Substitutions in a nanobody against a putative pterin-4-alpha-carbinolamine dehydratase

The target is a putative bacterial pterin-4-alpha-carbinolamine dehydratase: MATLSEAELQEGLERLAGWQVVEGRLEKTFAFKTYPEGVAFAVKVALLAERTDHHPDSLEVRWGQVRVAYVTHSAGGITRLDLEAAAQVDALV

The starting nanobody, numbered sequentially along its chain, is: DVQLQESGGGSVQAGGSLTLSCTASGLIDIAPVMGWYRQAPGKERELIATIRSNGIANYKDSVQGRFIITRDNTGDNTKSTVTLQMNRLKPEDTAVYYCNTYNFRTGTHTWGQGTRVTVSS

Modelled complex:
């Protein structure tokens, strides 16, 4: 899977909601009113990753927030696998 | 395999309203995002609104507050209808409006044939 050009990445970002490129990774922070809601969401993200065999580079649970970051290390950058995963994670909210 | 059919275009005076509709069929699974684009004469096609499968919408600034995108997923995931309610229309909204799905895995778009909206002053 090839890394995305800047134009390809921007095209994908326009069709996602709230995802940004931060330090070379595709990231989004999700807010929740309660800690258990965030934990439950993080579990859904982890299970999605197992079903699709594409795991977030980081999955961080904090009080009221979950930060999800994707990158494709084997490609050395962000790929369409990362964009697809981001769209799938959004559907879990 | 996926087919999109738009309807609802027409002519209206400035300040008026129109509702566009798009039916997606032939879906294997629910499309994660659907959207509306428009293309004015001599301009590039531009994205104006998106809606995710869970109903969350985003809008281009030029239509924010005037246009409302909604989505109804009929049955199991093989058919979806997306609606664009366009209010307080301006002559600059004159364009051909296209329904779209985007495949994040392949980077490919599926387009409808377009529906023309004309707004006269």
């Amino acid at each position: 899977m090839a890394t995305l050009s800047e134009a390809e990445l921007q095209e994908g970002l326009e069709r996602l909601a709230g995802w940004q490129v931060v330090e070379g990774r595709l990231e989004k922070t999700f807010a929740f009113k309660t800690y258990p809601e965030g934990v439950a969401f993080a579990v859904k993200v982890a299970l999605l990753a197992e079903r699709t065999d594409h795991h977030p580079d980081s999955l961080e649970v904090r009080w009221g927030q979950v930060r999800v970051a994707y990158v494709t290390h084997s490609a050395g950058g962000i790929t369409r696998l990362d964009l697809e995963a981001a769209a799938q994670v959004d559907a879990l909210v | 395999d996926v087919q999109l059919q738009e309807s609802g275009g027409g002519s209206v005076q400035a300040g008026g309203s129109l509702t566009l509709s798009c039916t997606a069929s032939g879906l294997i699974d629910i499309a994660p995002v659907m959207g509306w684009y428009r293309q004015a004469p001599g301009k590039e096609r531009e994205l104006i609104a998106t809606i995710r499968s869970n109903g969350i919408a985003n809008y281009k600034d030029s239509v924010q507050g005037r246009f409302i995108i909604t989505r109804d997923n009929t049955g199991d995931n093989t058919k979806s209808t997306v609606t664009l309610q366009m209010n307080r229309l301006k002559p600059e909204d004159t364009a051909v409006y296209y329904c779209n799905t985007y495949n994040f895995r392949t980077g490919t778009h599926t387009w409808g044939q377009g529906t023309r909206v004309t707004v006269s002053s």

All structures and binding changes here are computed by a model, not measured in the lab.

What does Gly107Ala do to the starting nanobody? Gly107, in the binder's CDR3 loop, just grazes the target's Glu11 and Arg80. The predicted effect is strongly negative. The model cannot place the mutant reliably, which suggests that the loop needs glycine's flexibility or has no room for a methyl group. The starting design remains the parent sequence, the best so far, on which each mutant is built and against which it is judged.

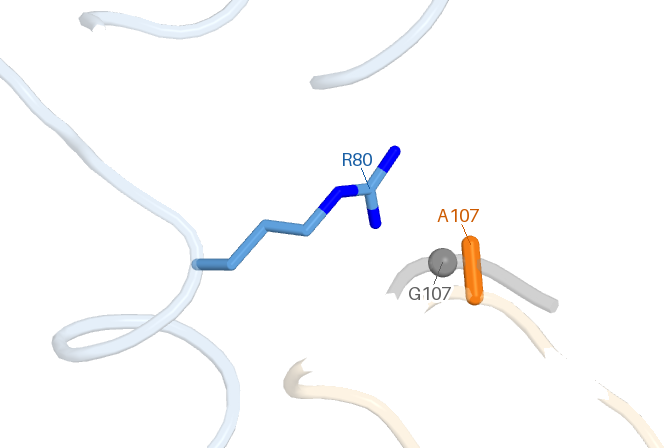
Gly107Ala near the target's Arg80, with old side chains in gray, new ones in orange and target residues in blue. Only one of the repeated predictions is pictured each time, with dashes for its possible hydrogen bonds; a bond that most other predictions lack is treated as absent in the text.

How does Asn103Tyr fare? Asn103, also in CDR3, has no lasting contact with the target. The substitution is predicted to be helpful. The tyrosine makes no lasting contact either, so contacts do not explain the gain, although the ring might steady the loop. Tyr103 joins the parent sequence.

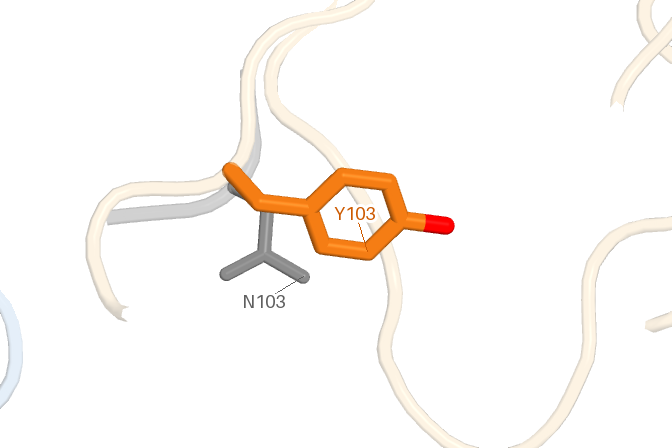
Asn103Tyr, with no target residue close enough to be drawn.

What follows from Asn58Val + Tyr102Arg + Phe104Tyr + Arg105Ala? Asn58, in CDR2, skims target residues Glu14 to Ala17. In CDR3, Tyr102 lies against Glu11 and Arg15 and hydrogen-bonds to Arg80. Phe104 nestles between two target helices, among Gly12, Arg15, Leu16, Leu83, Glu84 and Ala87, while Arg105 rests on Leu81 and forms a salt bridge with Glu84. Predicted binding is much weaker, and no dependable pose emerges. Losing the salt bridge or placing a positive charge near two target arginines could each contribute.

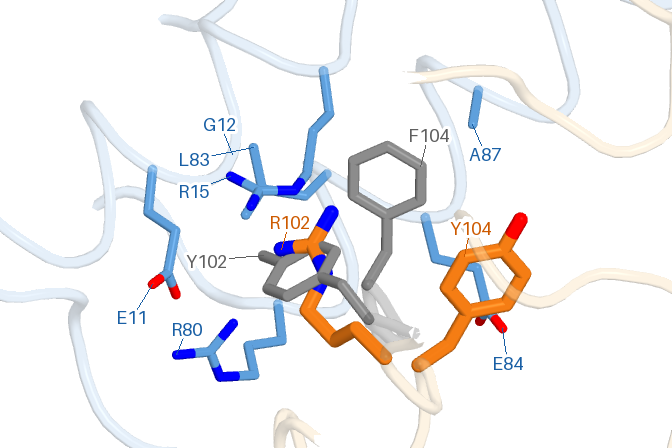
Phe104Tyr and Tyr102Arg overlaid on the parent's pose, with target Glu11, Gly12, Arg15, Arg80, Leu83, Glu84 and Ala87.

What about Thr50Tyr + Asn54Ser + Tyr102Thr + Gly107Asn? In CDR2, Thr50 meets the target's Arg15 and Asn54 brushes Ala91. Tyr102 spans Glu11, Arg15 and Arg80, and Gly107 lies at the edge of Arg80. The set is computed to be highly unfavorable, leaving the binder's position uncertain. Threonine is probably too short to stand in for the tyrosine, and replacing Gly107 may be enough on its own.

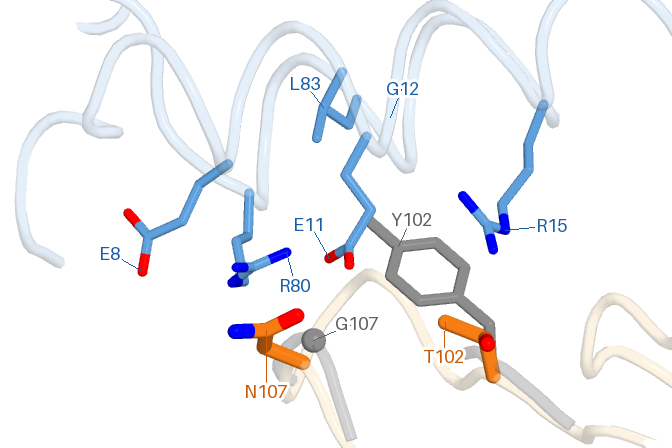
Tyr102Thr and Gly107Asn overlaid on the parent's pose, near target Glu11, Gly12, Arg15 and Arg80.

What is the effect of His109Ser? His109, in CDR3, leans on the target's Glu11 and hydrogen-bonds to it. The substitution is predicted to be harmless, with about the same result as the parent sequence, which is retained. Serine loses that contact, but the binder's framework Tyr37 gains a hydrogen bond to Glu14, its Asn100 gains one to Arg15, and Tyr102 now meets Gly12. These may offset the loss.

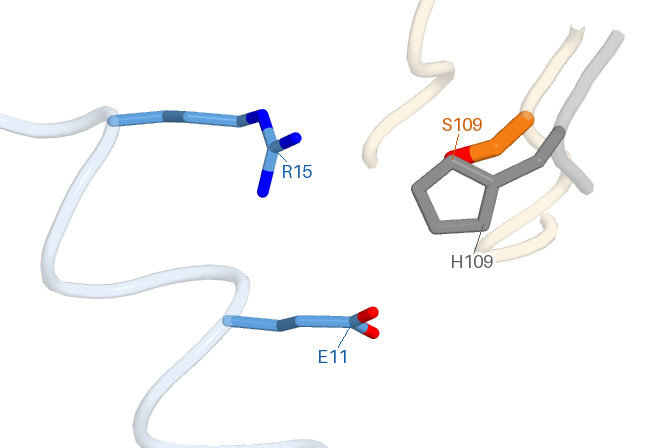
His109Ser beside target Glu11 and Arg15.

How does the model treat Arg52Leu + Asn54Tyr + Phe104Tyr + Gly107Lys? Arg52, in CDR2, forms a salt bridge with the target's Asp90, and Phe104 sits between the helices. Asn54 and Gly107 make only glancing contact with Ala91 and Arg80, respectively. The mutant is far less likely to bind, by the model, and has no convincing placement. A hydroxyl in the largely nonpolar site around position 104 and a long chain at 107 are both plausible causes.

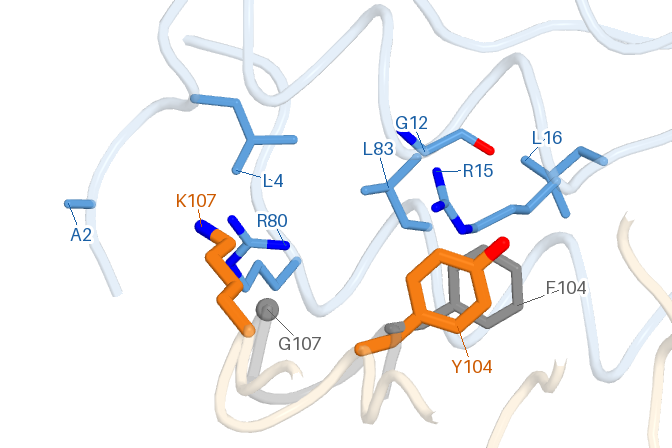
Phe104Tyr and Gly107Lys overlaid on the parent's pose, near target Gly12, Arg15, Leu16, Arg80 and Leu83.

What comes of Thr50Ala + Arg52Lys + Ile56Val + Arg105Lys? Thr50 touches the target's Arg15, and Ile56, also in CDR2, lightly meets Ala17 and Asp90. Arg52 and Arg105 pair with Asp90 and Glu84, respectively. Together the substitutions are predicted to be very harmful. Lys52 keeps its salt bridge, but Ala50 and Val56 lose touch with the target, and Lys105 lies against Glu84 without the salt bridge or the Leu81 contact. Chemically mild changes seem to add up when several trim the interface.

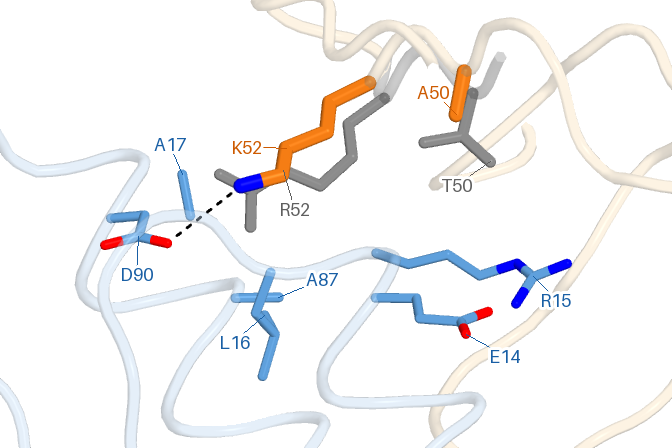
Arg52Lys and Thr50Ala with target Glu14, Arg15, Leu16, Ala17, Ala87 and Asp90.

What happens with Thr106Trp? Thr106, in CDR3, only brushes the target's Arg80. Predicted binding is weaker. The tryptophan makes the same faint contact, so its bulk gains nothing visible, and the contacts do not account for the decline.

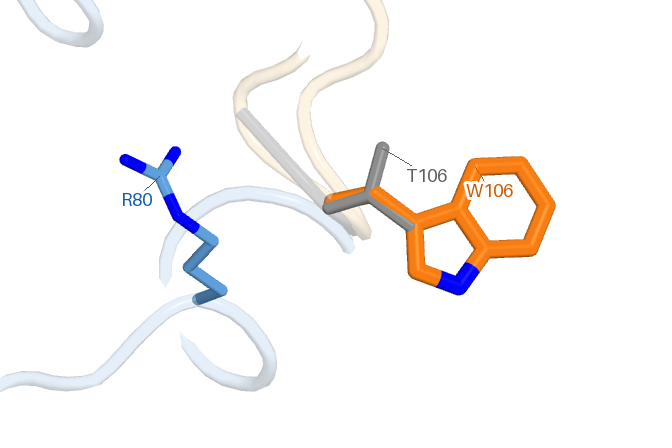
Thr106Trp beside target Arg80.

Where does Tyr102Gln lead? The binder's tyrosine lies along Glu11 and Arg15 and hydrogen-bonds to Arg80. The substitution is computed to be strongly unfavorable, and the model settles on no clear complex. Glutamine can form hydrogen bonds, but it probably cannot replace a broad, rigid ring against these long target side chains.

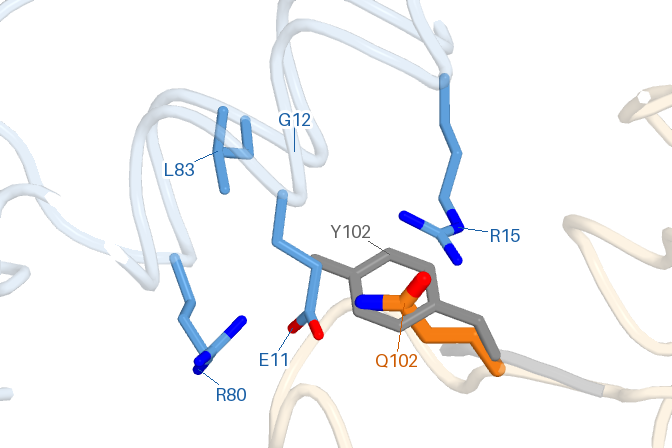
Tyr102Gln overlaid on the parent's pose, with target Glu11, Gly12, Arg15, Arg80 and Leu83.

And Gly107Gln? The glycine has only a marginal contact with the target's Arg80. The predicted effect is large and negative, with no trustworthy pose. Since a small nonpolar side chain and a longer polar one both do badly here, the likely problem is having a side chain at all.

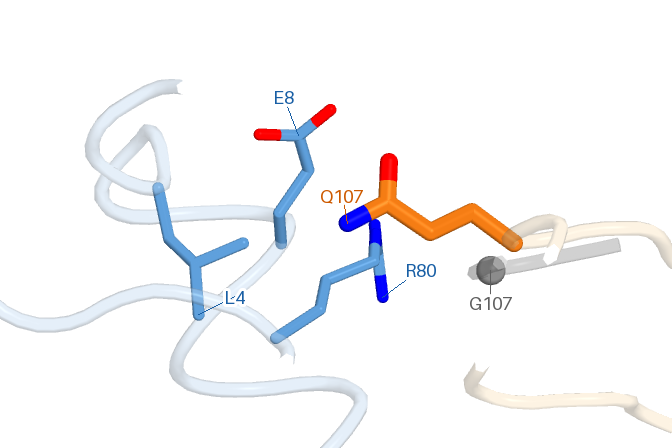
Gly107Gln overlaid on the parent's pose, with target Leu4, Glu8 and Arg80.

What does Phe104Leu change? The binder's phenylalanine contacts Gly12, Arg15 and Leu16 on one side, and Leu83, Glu84 and Ala87 on the other. The mutant is much less likely to bind, by the model, which cannot dock it with any certainty. Leucine is also hydrophobic, so the site appears to need the size and flat shape of the ring too.

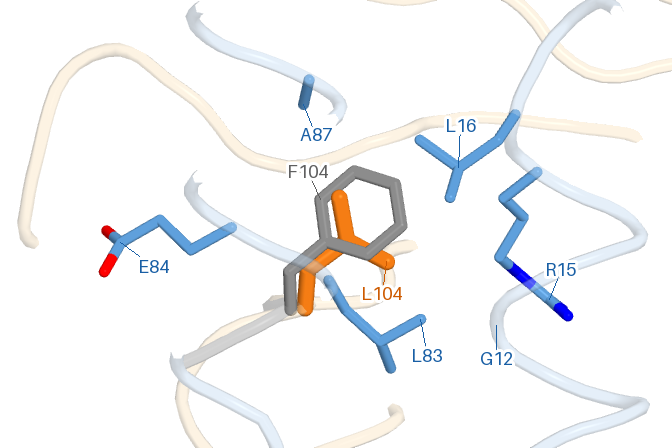
Phe104Leu with target Gly12, Arg15, Leu16, Leu83, Glu84 and Ala87.

What results from Arg52Gln + Phe104His + Arg105Asp + Thr106Gly? The binder's two arginines pair with Asp90 and Glu84, Phe104 lodges between the helices, and Thr106 skims Arg80. Predicted binding is far weaker, and the binder adopts a different pose. His104 now meets Phe30, Phe32 and Val93 and hydrogen-bonds to the backbone of Ala31. Gln52 touches Gly18, Gly106 has no lasting partner, and Asp105 lies by Lys33 and the like-charged Glu37. The original site is probably abandoned because several of its supports go at once.

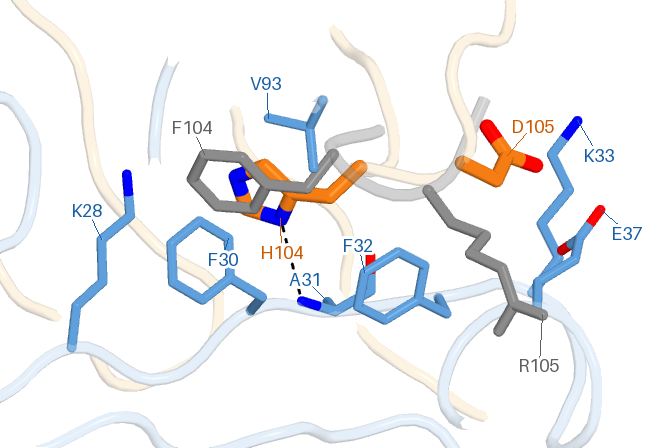
Phe104His and Arg105Asp with the parent overlaid on the mutant's pose, near target Phe30, Ala31, Phe32, Lys33, Glu37 and Val93.

How does Arg52His + Tyr102Leu + Phe104Leu + Arg105Gly turn out? The old arginines supply the salt bridges to Asp90 and Glu84, and both old rings lie against the target's Arg15. The combination is predicted to be severely harmful, and no reliable arrangement is found. Phe104Leu did comparable damage alone, so this says little about the other substitutions.

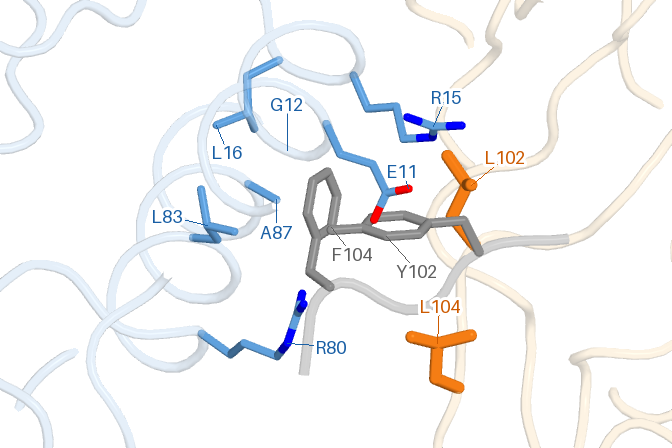
Phe104Leu and Tyr102Leu overlaid on the parent's pose, near target Glu11, Gly12, Arg15, Leu16, Arg80, Leu83 and Ala87.

What is predicted for Thr50Asn + Phe104Asp + Arg105Tyr + Gly107Asp? Thr50 rests on the target's Arg15, Phe104 sits between the helices, Arg105 pairs with Glu84, and Gly107 grazes Arg80. The effect is computed to be very unfavorable, with the binding mode left unresolved. Among several possible causes, Asp104 would put a negative charge into a largely nonpolar site next to Glu84.

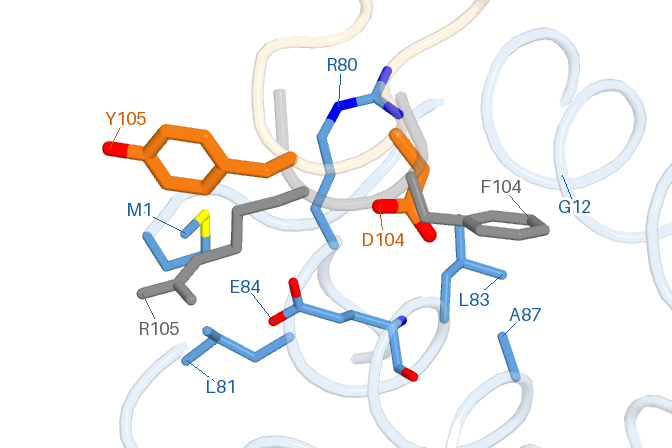
Phe104Asp and Arg105Tyr overlaid on the parent's pose, near target Gly12, Leu81, Leu83, Glu84 and Ala87.

What about Asn58Phe + Tyr102Lys + Thr106Ile + Gly107Asn? Asn58 skims the target from Glu14 to Ala17. Tyr102 covers Glu11 and Arg15 and bonds to Arg80, which Thr106 and Gly107 only brush. The predicted effect is sharply negative, and the model offers no credible pose. Both the ring at 102 and the glycine at 107 are gone, and each has proved sensitive to single substitution.

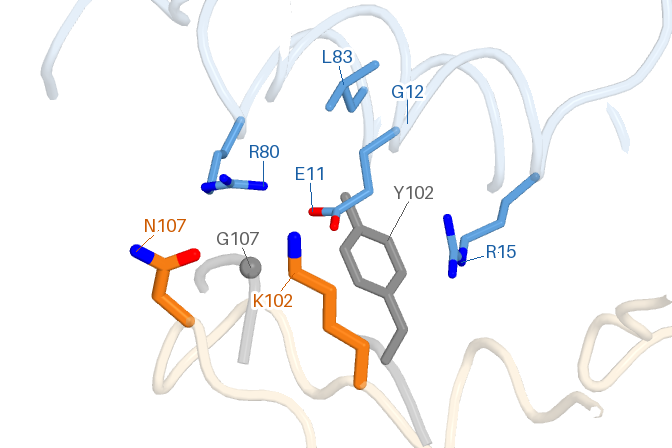
Tyr102Lys and Gly107Asn overlaid on the parent's pose, with target Glu11, Gly12, Arg15, Arg80 and Leu83.

What does Ile28Thr + Arg52Leu + Thr108Glu + His109Ser do? Ile28, in CDR1, and Thr108, in CDR3, have no lasting target contact. Arg52 pairs with Asp90, and His109 hydrogen-bonds to Glu11. Predicted binding is stronger, and this mutant becomes the parent sequence. Thr28 and Glu108 still make no steady contact, Leu52 grazes Arg15, Ala87 and Asp90, and Ser109 grazes Arg15. Elsewhere in the binder, Tyr37 gains a hydrogen bond to Glu14, Asn54 settles against Ala91 and Ile56 against Asp90. The shorter leucine may let CDR2 sit closer, but no one substitution can be credited, and His109Ser alone was neutral.

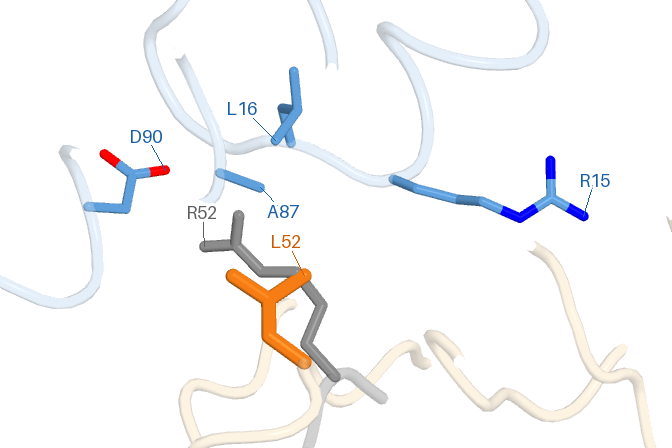
Arg52Leu with target Arg15, Leu16, Ala87 and Asp90.

How does Leu52Tyr + Asn54Tyr + Ile56Val + Tyr102Phe compare? Leu52 lightly meets the target's Arg15, Ala87 and Asp90, while Asn54 rests on Ala91 and Ile56 on Asp90. Tyr102 covers Glu11, Gly12 and Arg15 and bonds to Arg80. The mutant is less likely to bind, by the model. Tyr52 adds hydrogen bonds to Asp90 and the Arg15 backbone, and Tyr54 stays against Ala91. However, Val56 loses contact, and Phe102 keeps Glu11 and Arg15 while giving up Gly12 and the Arg80 bond. These losses may outweigh the gains.

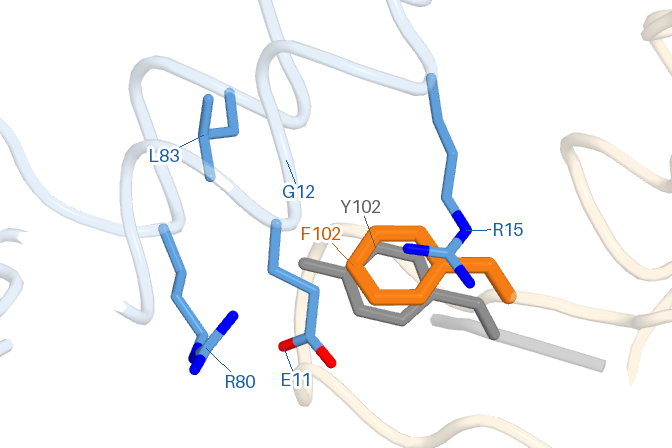
Tyr102Phe with target Glu11, Gly12, Arg15, Arg80 and Leu83.

What follows from Ile56Lys + Asn58Phe + Phe104Tyr + Gly107Tyr? Ile56 lies against the target's Asp90 and Asn58 against Ala17. Phe104 occupies the gap between the helices, and Gly107 brushes Arg80. The set is predicted to be very harmful, and the complex cannot be modelled with confidence. A bulky ring replacing Gly107 may suffice to explain this, so the cost of Tyr104 itself remains unknown.

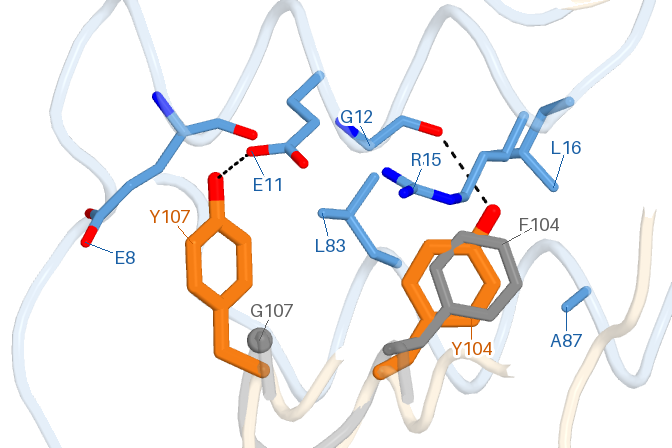
Phe104Tyr and Gly107Tyr overlaid on the parent's pose, near target Glu8, Glu11, Gly12, Arg15, Leu16, Leu83 and Ala87.

The best design overall carries Ile28Thr + Arg52Leu + Asn103Tyr + Thr108Glu + His109Ser. By the model, it is far more likely to bind than the starting nanobody, although its interface is predicted with only moderate confidence.

Its sequence is: DVQLQESGGGSVQAGGSLTLSCTASGLTDIAPVMGWYRQAPGKERELIATILSNGIANYKDSVQGRFIITRDNTGDNTKSTVTLQMNRLKPEDTAVYYCNTYYFRTGESTWGQGTRVTVSS

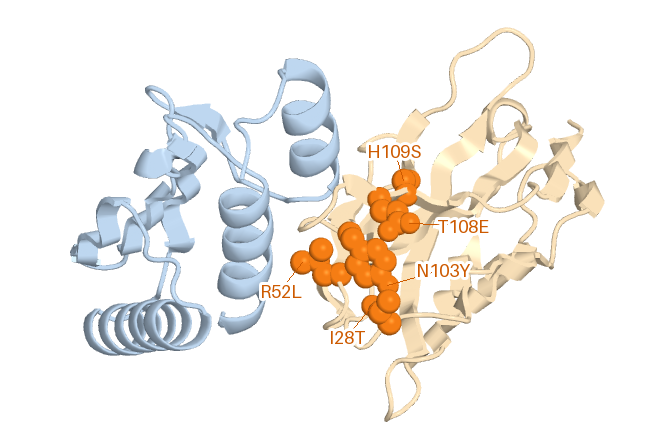
The whole final complex, with the target in pale blue, the binder in pale orange and side chains that differ from the start as orange spheres.

What does this target want from a binder? The predictions favor a CDR3 with phenylalanine at 104, filling the space between the target's Gly12 and Arg15 helix and its Leu83 to Ala87 stretch. They favor tyrosine at 102, with its ring against Glu11 and Arg15 and a hydrogen bond to Arg80, and glycine at 107. Arginine at 105 appears well suited to Glu84 and Leu81, though it was never changed alone. Tyrosine at 103 helps without a steady target contact.

Around this core, the target's Arg15 is held by the binder's Val33 and Thr50 and by hydrogen bonds from Tyr37 and Asn100. Tyr37 and framework Leu47 meet Glu14, while Asn54, Ile56 and Asn58 rest against Ala91, Asp90 and Ala17, respectively. The salt bridge from position 52 and the hydrogen bond from 109 appear dispensable. The predictions argue against any side chain at 107, nonaromatic replacements at 102 or 104, tryptophan at 106, and trimming several contacting side chains together.